# An oily patch ringed by positive charge: redesigning a minibinder for propionate kinase

Some protein surfaces ask a binder for two things at once. This one, on propionate kinase from Salmonella enterica, sets valines, leucines and phenylalanines beside arginines and histidines. It also offers an open strand whose backbone wants a partner. A binder has to cover the oily parts without burying unpaired polar groups, and has to answer the positive charges with negative ones.

The structures and the outcomes described here are computer predictions; nobody has measured binding.

Target sequence (the part modelled): MTHNIMAINAGSSSLKFQLLAMPQGDMRCQGLIERIGMADAQVTIKTLSQKWQETVPVADHRDAVTLLLEKLLGYQIINSLRDIDGVGHRVAHGGEFFKRLDAGH

Starting minibinder, 79 residues: MNLEKIILLYLKLSEEVPDYDILVVPTDEGVIHILFTNDKEIVEVPLDAEVDSDESVRKVAKQAVKEFKKKLKEARARQ

Folding the sequences together gives this model.
């Protein structure tokens, strides 16, 4: 069973993310929001087949998270927020955890 | 489930517990599973909580860290 995990890393003025299909670890999407706090923040989102890039004001990391989710839905990278099963760092044990959750609940 | 708030919860936990990899897994039954891992340890913290506001993000993060530390201490004591 495949689980979509959003891996997120925040810097002082940036937010980097990947959408991973676990347990294989295949990267479905990656993105970067830079210059958070500025009127000219830059958003870059890539899949295997497409790339989107735009300049847009992003006031803080909260706004960056909101923008990230809006873009994933708007570009149809995900069909629903429920398509994302978990949020975290790229976790080697995530696949085993999801196996236990699926099997033994 | 409010995915925006779950992401904010993760970011807060990663600041407060920087030595562990963290995975936050919300479920439909109102239980949030938080997995803390490093090279040697796996600590799972299930919390029965709603994360739907900035206030709840702060409260749940505090609760999660408290439970993590408790479970970690208990696991190390059994060695």

In the starting model, the binder's first helix lays L3, I6 and I7 on oily target residues, among them L69 and V87. Its first strand pairs, backbone to backbone, with the target's V87 and H89. Binder acids D28, D54 and E44 form salt bridges with the target's R82, R62 and R100. Each variant below was built on the running best at that point.

## The helix face over L69 and R62

The first variant was L3F+K5R+E44N. With these swaps applied, binding to the target is presumably maintained, and the start remained the running best. L3 had packed on the target's L69, L81 and I84; F3 gave up L69 but reached G86 and V87. R5, like K5, put a positive charge near the target's R62. N44 lost the salt bridge to R100 and most of the contact with F97. The new contacts at F3 may have offset that loss.

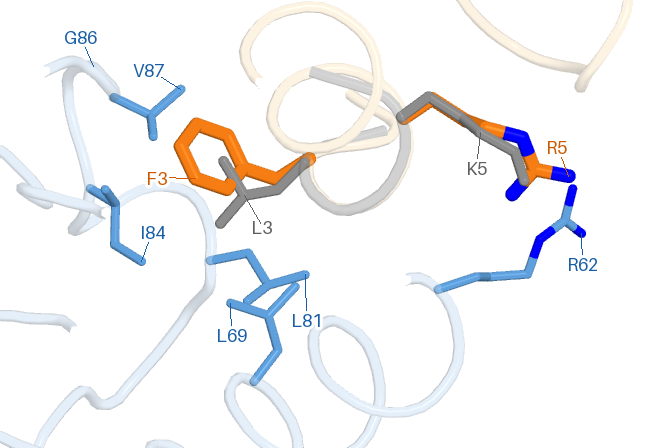
Close-up of L3F and K5R with target residues R62, L69, L81, I84, G86 and V87; the old side chains are gray, the new ones orange and the target's residues blue. Only one of the repeated predictions is pictured each time, with dashes for its possible hydrogen bonds; the text goes by what most predictions agree on, which may be fewer bonds.

Next came I7M+D21E+V24I. The binding call is unchanged relative to the running best, as predicted, so nothing was carried forward. M7 packed on the same target residues as I7: I8, V65, L69 and V87. E21 stayed loosely near H89 and R90, and I24 kept its backbone pairing with V87. Methionine is also oily and of similar bulk, which probably explains the even result.

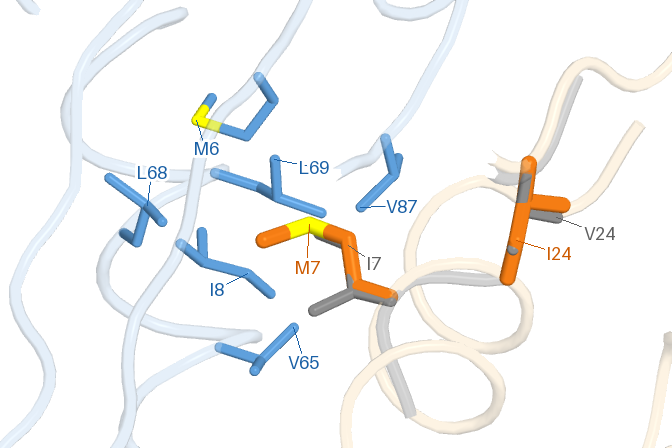
Close-up of I7M and V24I with target residues M6, I8, V65, L68, L69 and V87.

The I7V+L11Y+T37I mutant should bind the target less avidly than the running best, which stayed in place. The model could not settle on a reliable arrangement, so there are no new contacts to read. Before the swaps, I7 filled the oily patch, L11 sat loosely by the target's I8, A10, L15 and V65, and T37 packed on H93. Valine is smaller and tyrosine bulkier than what they replaced, so either may have upset the fit.

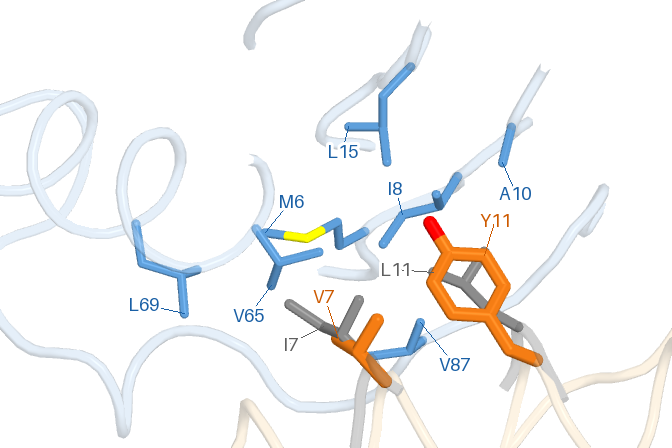
Close-up of I7V and L11Y with target residues M6, I8, A10, L15, V65, L69 and V87.

With L8F+S14A applied, binding to the target is presumably enhanced, and this variant became the running best. L8 had packed only on R62; F8 packed on H61, R62 and V65. Position 14 had no steady target contact before or after. Y10 lost its hydrogen bond to the backbone of H89, while D21 gained packing there. The larger ring's wider coverage is a likely reason, though S14A was not tested apart.

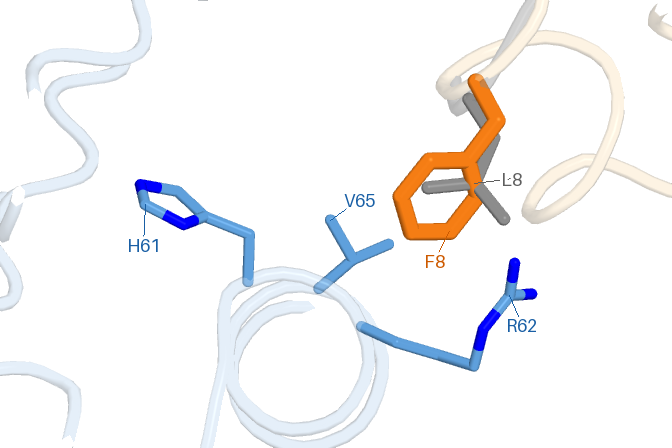
Close-up of L8F with target residues H61, R62 and V65.

On that new background came I7N+E44K. The binding call is strongly weakened relative to the running best, again a prediction, and both swaps were dropped. No trustworthy complex emerged. I7 had packed on the target's M6, V65, L69 and V87, and E44 had bridged to R100. A polar asparagine suits oily neighbors poorly, and a lysine would face R100 with like charge, so either swap could be to blame.

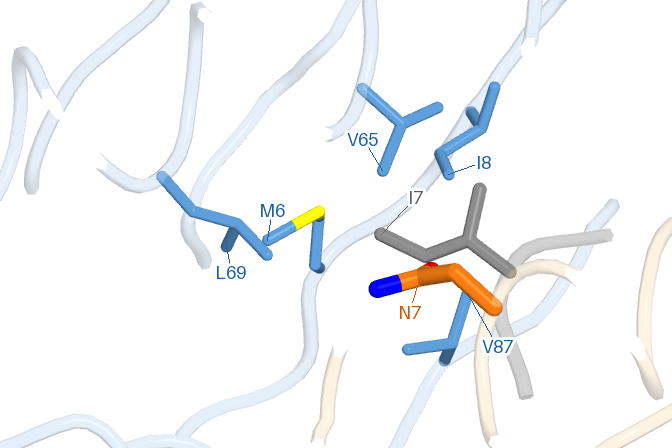
Close-up of I7N with target residues M6, I8, V65, L69 and V87.

The E4S+T37I mutant should bind the target just as the running best does, and the running best stood. E4 had packed on V65 and hydrogen-bonded to T66; the shorter S4 merely sat near V65 and L69. I37 packed on V91 and H93, which T37 had only approached. Y10 and the backbone of I22 also gained hydrogen bonds to H89. These gains may have balanced the loss at position 4.

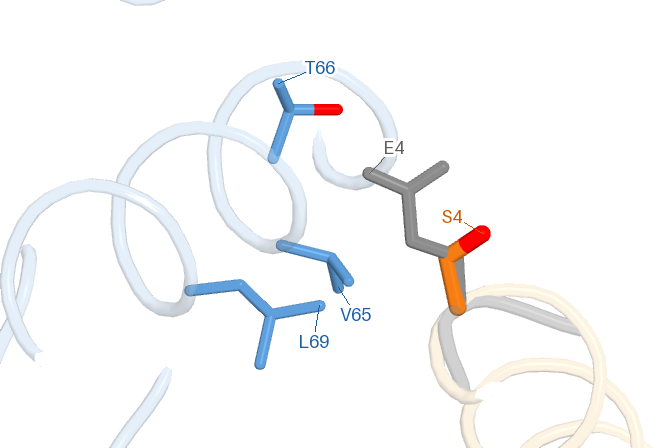
Close-up of E4S with target residues V65, T66 and L69.

With I7L+F8Y applied, binding to the target is presumably greatly reduced, so the running best was kept. I7 had covered M6, V65, L69 and V87, and F8 had covered H61, R62 and V65. Both swaps look mild on paper, yet the predicted complex was too uncertain to interpret. The contacts therefore can't say which one mattered.

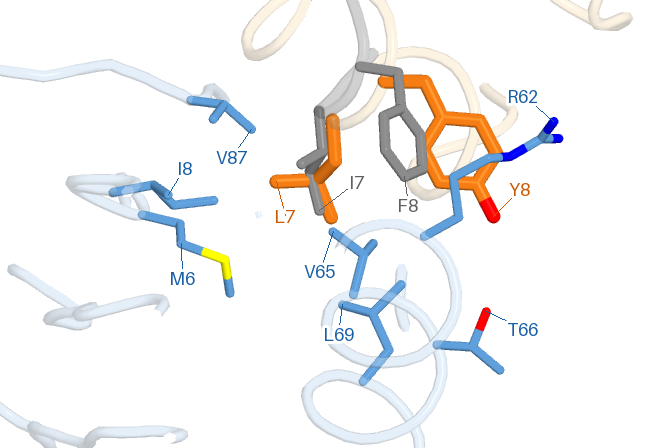
Close-up of I7L and F8Y with target residues M6, I8, R62, V65, T66, L69 and V87.

## Where the helix meets H89

The next variant was Y10Q+V24I, and its binding call is weakened relative to the running best, by prediction. It was set aside. Q10 still packed on V87 and G88 but lost the target's I8. I24 kept its backbone pairing with V87. D21 gained a salt bridge with R90, while F8 let go of H61 and L23 let go of I5. Glutamine is more polar than tyrosine and has no ring, so it probably suits this oily spot less well.

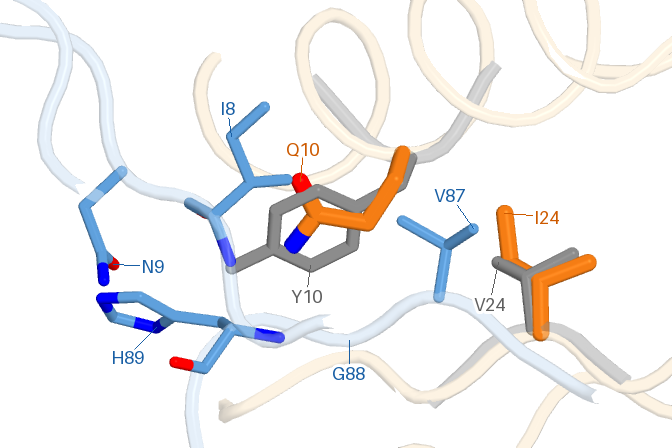
Close-up of Y10Q and V24I with target residues I8, N9, V87, G88 and H89.

The F8D+D21F+I42Y mutant should bind the target just as the running best does, and the design carried forward did not change. D8 kept only loose contact with R62, losing the packing F8 had on H61 and V65. F21 packed on H89 and V91, as D21 had, and Y42 packed on H93, as I42 had. Y10 and I22 again gained hydrogen bonds to H89. Aspartate's negative charge near R62 may have made up for some of the lost packing.

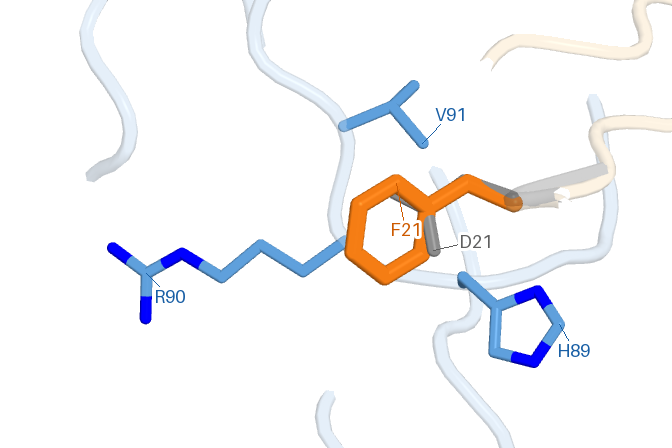
Close-up of D21F with target residues H89, R90 and V91.

With E4K+Y10W applied, binding to the target is presumably reduced, and neither swap was kept. K4 packed on T66 and L69 but lost E4's hydrogen bond to T66. W10 kept I8, V87 and G88 and added H89. Elsewhere I6 lost V87, I7 lost M6 and F8 lost H61. The bulkier tryptophan may have pushed its neighbors out of place, though E4K could share the blame.

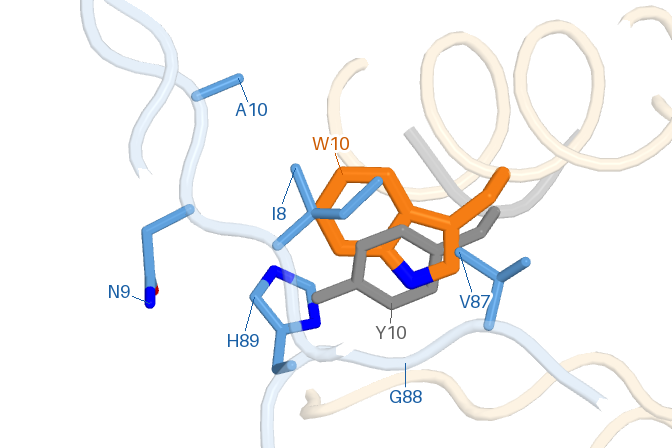
Close-up of Y10W with target residues I8, N9, A10, V87, G88 and H89.

For M1R+I22V, the predicted binding call is improved relative to the running best, and the pair was carried forward. M1 had hovered near L81, R82 and I84; R1 had no steady contact. V22 kept the backbone pairing with H89, added another backbone hydrogen bond to it and packed on it. Y10 also regained H89, while F8 lost H61 and I7 lost M6. The slimmer valine may let the strand sit closer, but M1R was never separated from it.

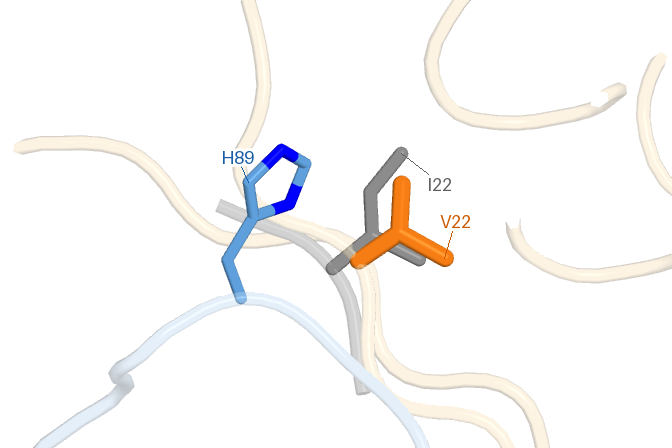
Close-up of I22V with target residue H89.

## The strands and loops beside the helix

The F8Q+L23H+T37H mutant should bind the target far less avidly than the running best, which held its place. Q8 only brushed R62, where F8 had packed on R62 and V65. H23 gained a hydrogen bond to the backbone of H89 but lost I5, and H37 moved from H93 to V91. Two oily side chains gave way to polar ones, probably a poor trade here, though the three swaps can't be told apart.

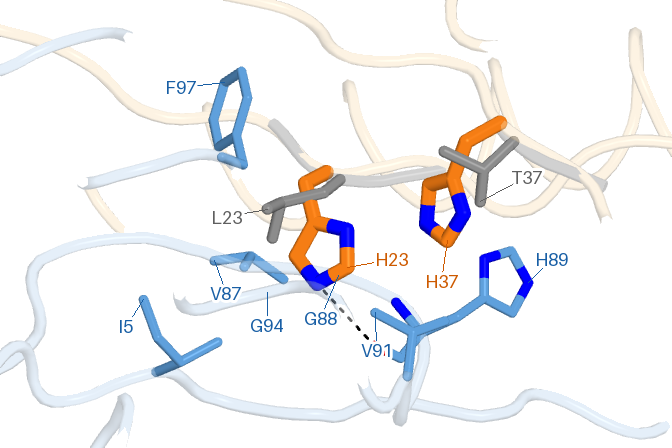
Close-up of L23H and T37H with target residues I5, V87, G88, H89, V91, G94 and F97.

With Y10W+E44V applied, binding to the target is presumably greatly reduced, and the running best stayed. W10 packed on the same four residues as Y10 (I8, V87, G88 and H89) but lost the hydrogen bonds to H89 and to the backbone of I8. V44 lost the salt bridge to R100 and most of its contact with F97. I6 lost V87, just as it did with the earlier tryptophan, so excess bulk at position 10 is a plausible cause.

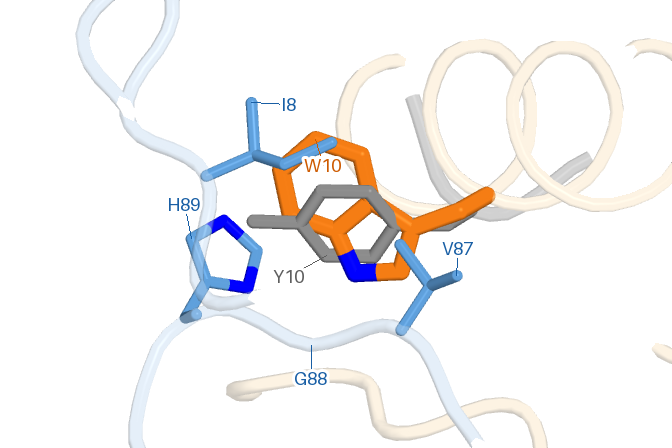
Close-up of Y10W with target residues I8, V87, G88 and H89.

Then came A14G+D28E, whose binding call is weakened relative to the running best, as modelled. Both swaps were discarded. G14 lost the light contact A14 had with H89, and E28 lost D28's salt bridge with R82. V22 also lost its packing and extra backbone hydrogen bond at H89. Glutamate has the same charge but a longer side chain, so length may matter at position 28.

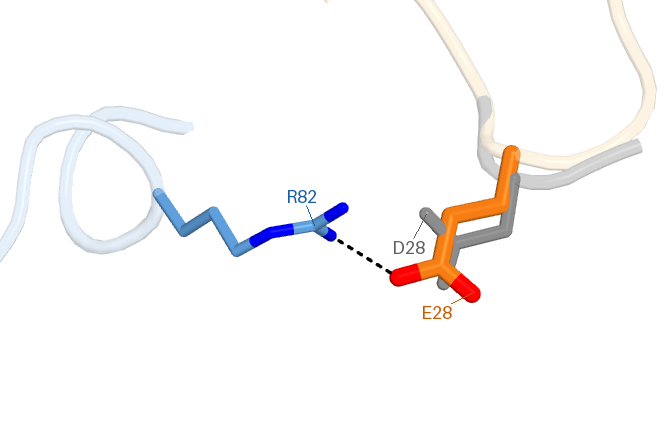
Close-up of D28E with target residue R82.

The Y10V+D48K mutant should bind the target more avidly than the running best, and it took over that role. V10 packed on V87, G88 and H89 but gave up Y10's contact with I8 and both of its hydrogen bonds. E4 regained V65, I7 regained M6 and L11 packed on A10. Position 48 had no steady target contact either way. A smaller oily side chain may let the helix settle better, though D48K was not tested alone.

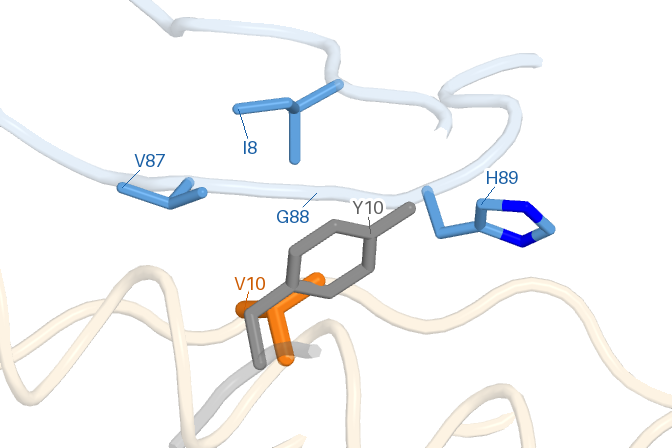
Close-up of Y10V with target residues I8, V87, G88 and H89.

With E29N+I32L+T37S applied, binding to the target is presumably enhanced, and all three swaps were carried forward. Positions 29 and 32 had no steady target contact before or after. T37 had packed on and hydrogen-bonded to H93, while S37 only came near it. H33 gained packing on L101. That single gain hardly accounts for the result, so the contacts leave it unexplained.

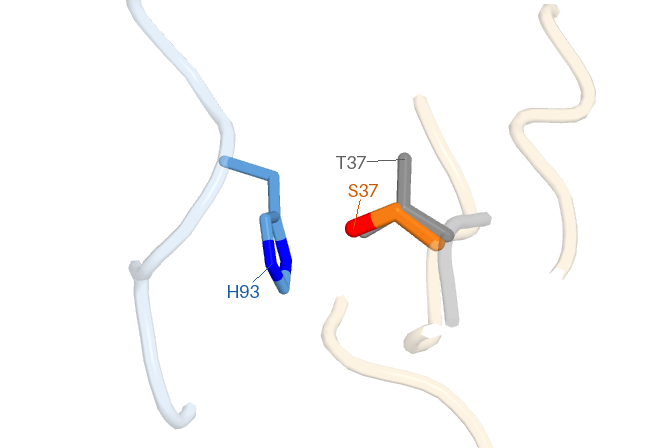
Close-up of T37S with target residue H93.

## Around the rim: H61, T66 and F97

For L11E+D54S, the binding call is weakened relative to the running best, a prediction like the rest, and the pair was rejected. E11 packed on and hydrogen-bonded to H61, where L11 had sat loosely by I8 and A10. S54 lost D54's salt bridge with R62, and D21 lost its own with R90. The lost charge pairing may have outweighed the new contact with H61.

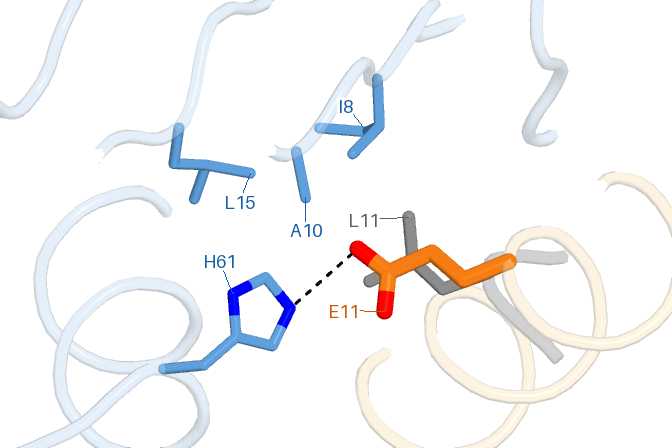
Close-up of L11E with target residues I8, A10, L15 and H61.

The E4Y+P18I mutant should bind the target far less avidly than the running best, which was retained. E4 had hydrogen-bonded to T66 and packed on L69, and P18's backbone had hydrogen-bonded to R90. The prediction gave no dependable placement for the variant. Tyrosine is much bulkier than glutamate and has no negative charge, which may hurt at position 4, but P18I is an equal suspect.

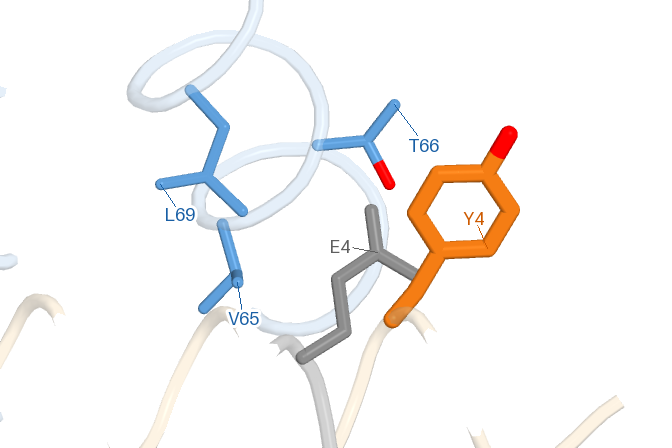
Close-up of E4Y, laid onto the earlier design's pose, with target residues V65, T66 and L69.

With A14T+I42Y applied, binding to the target is presumably maintained, so the running best did not change. T14 packed on H89 as A14 had. Y42 gained a hydrogen bond to the backbone of F97, where I42 had only sat near E96. V10 lost H89 and H33 lost L101, which may have cancelled that gain.

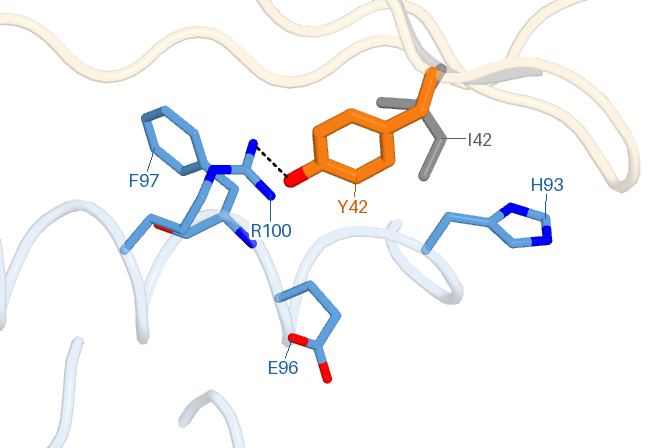
Close-up of I42Y with target residues H93, E96, F97 and R100.

The overall best is therefore the variant that added E29N+I32L+T37S, on top of L8F+S14A, M1R+I22V and Y10V+D48K. It is predicted to bind far better than the start.

Final design: RNLEKIIFLVLKLAEEVPDYDVLVVPTDNGVLHILFSNDKEIVEVPLKAEVDSDESVRKVAKQAVKEFKKKLKEARARQ

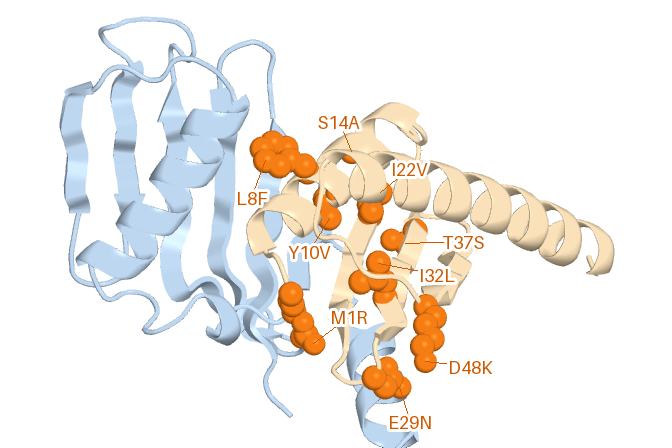
The whole final complex, with the target in pale blue, the binder in pale orange and the side chains that differ from the start as orange spheres.

## What this target wants from a binder

The predictions favor a helix with an oily face and acids around it. Position 7 sits among M6, V65, L69 and V87 and wants isoleucine; methionine held up, while valine, leucine and asparagine all appeared in weaker variants. Position 8, over R62 and V65, favors phenylalanine, although aspartate was tolerated in one combination. Position 10, against V87, G88 and H89, favors compact, oily valine over glutamine or tryptophan.

At position 4, glutamate suits T66 and L69. Serine passed, but lysine and tyrosine came with losses. Position 14 seems to want something small, with alanine or threonine safer than glycine. On the first strand, valine at 22 supports the pairing with H89, and leucine at 23 covers I5 and F98.

Acids at 21, 28, 44 and 54 answer R90, R82, R100 and R62. The one at 44 is not strictly required, since asparagine held there, but lysine and valine appeared in much weaker variants. What to avoid is polar side chains in the oily center, extra bulk at position 10 and the loss of those acids. Most swaps were tested in company, so these are leanings rather than rules.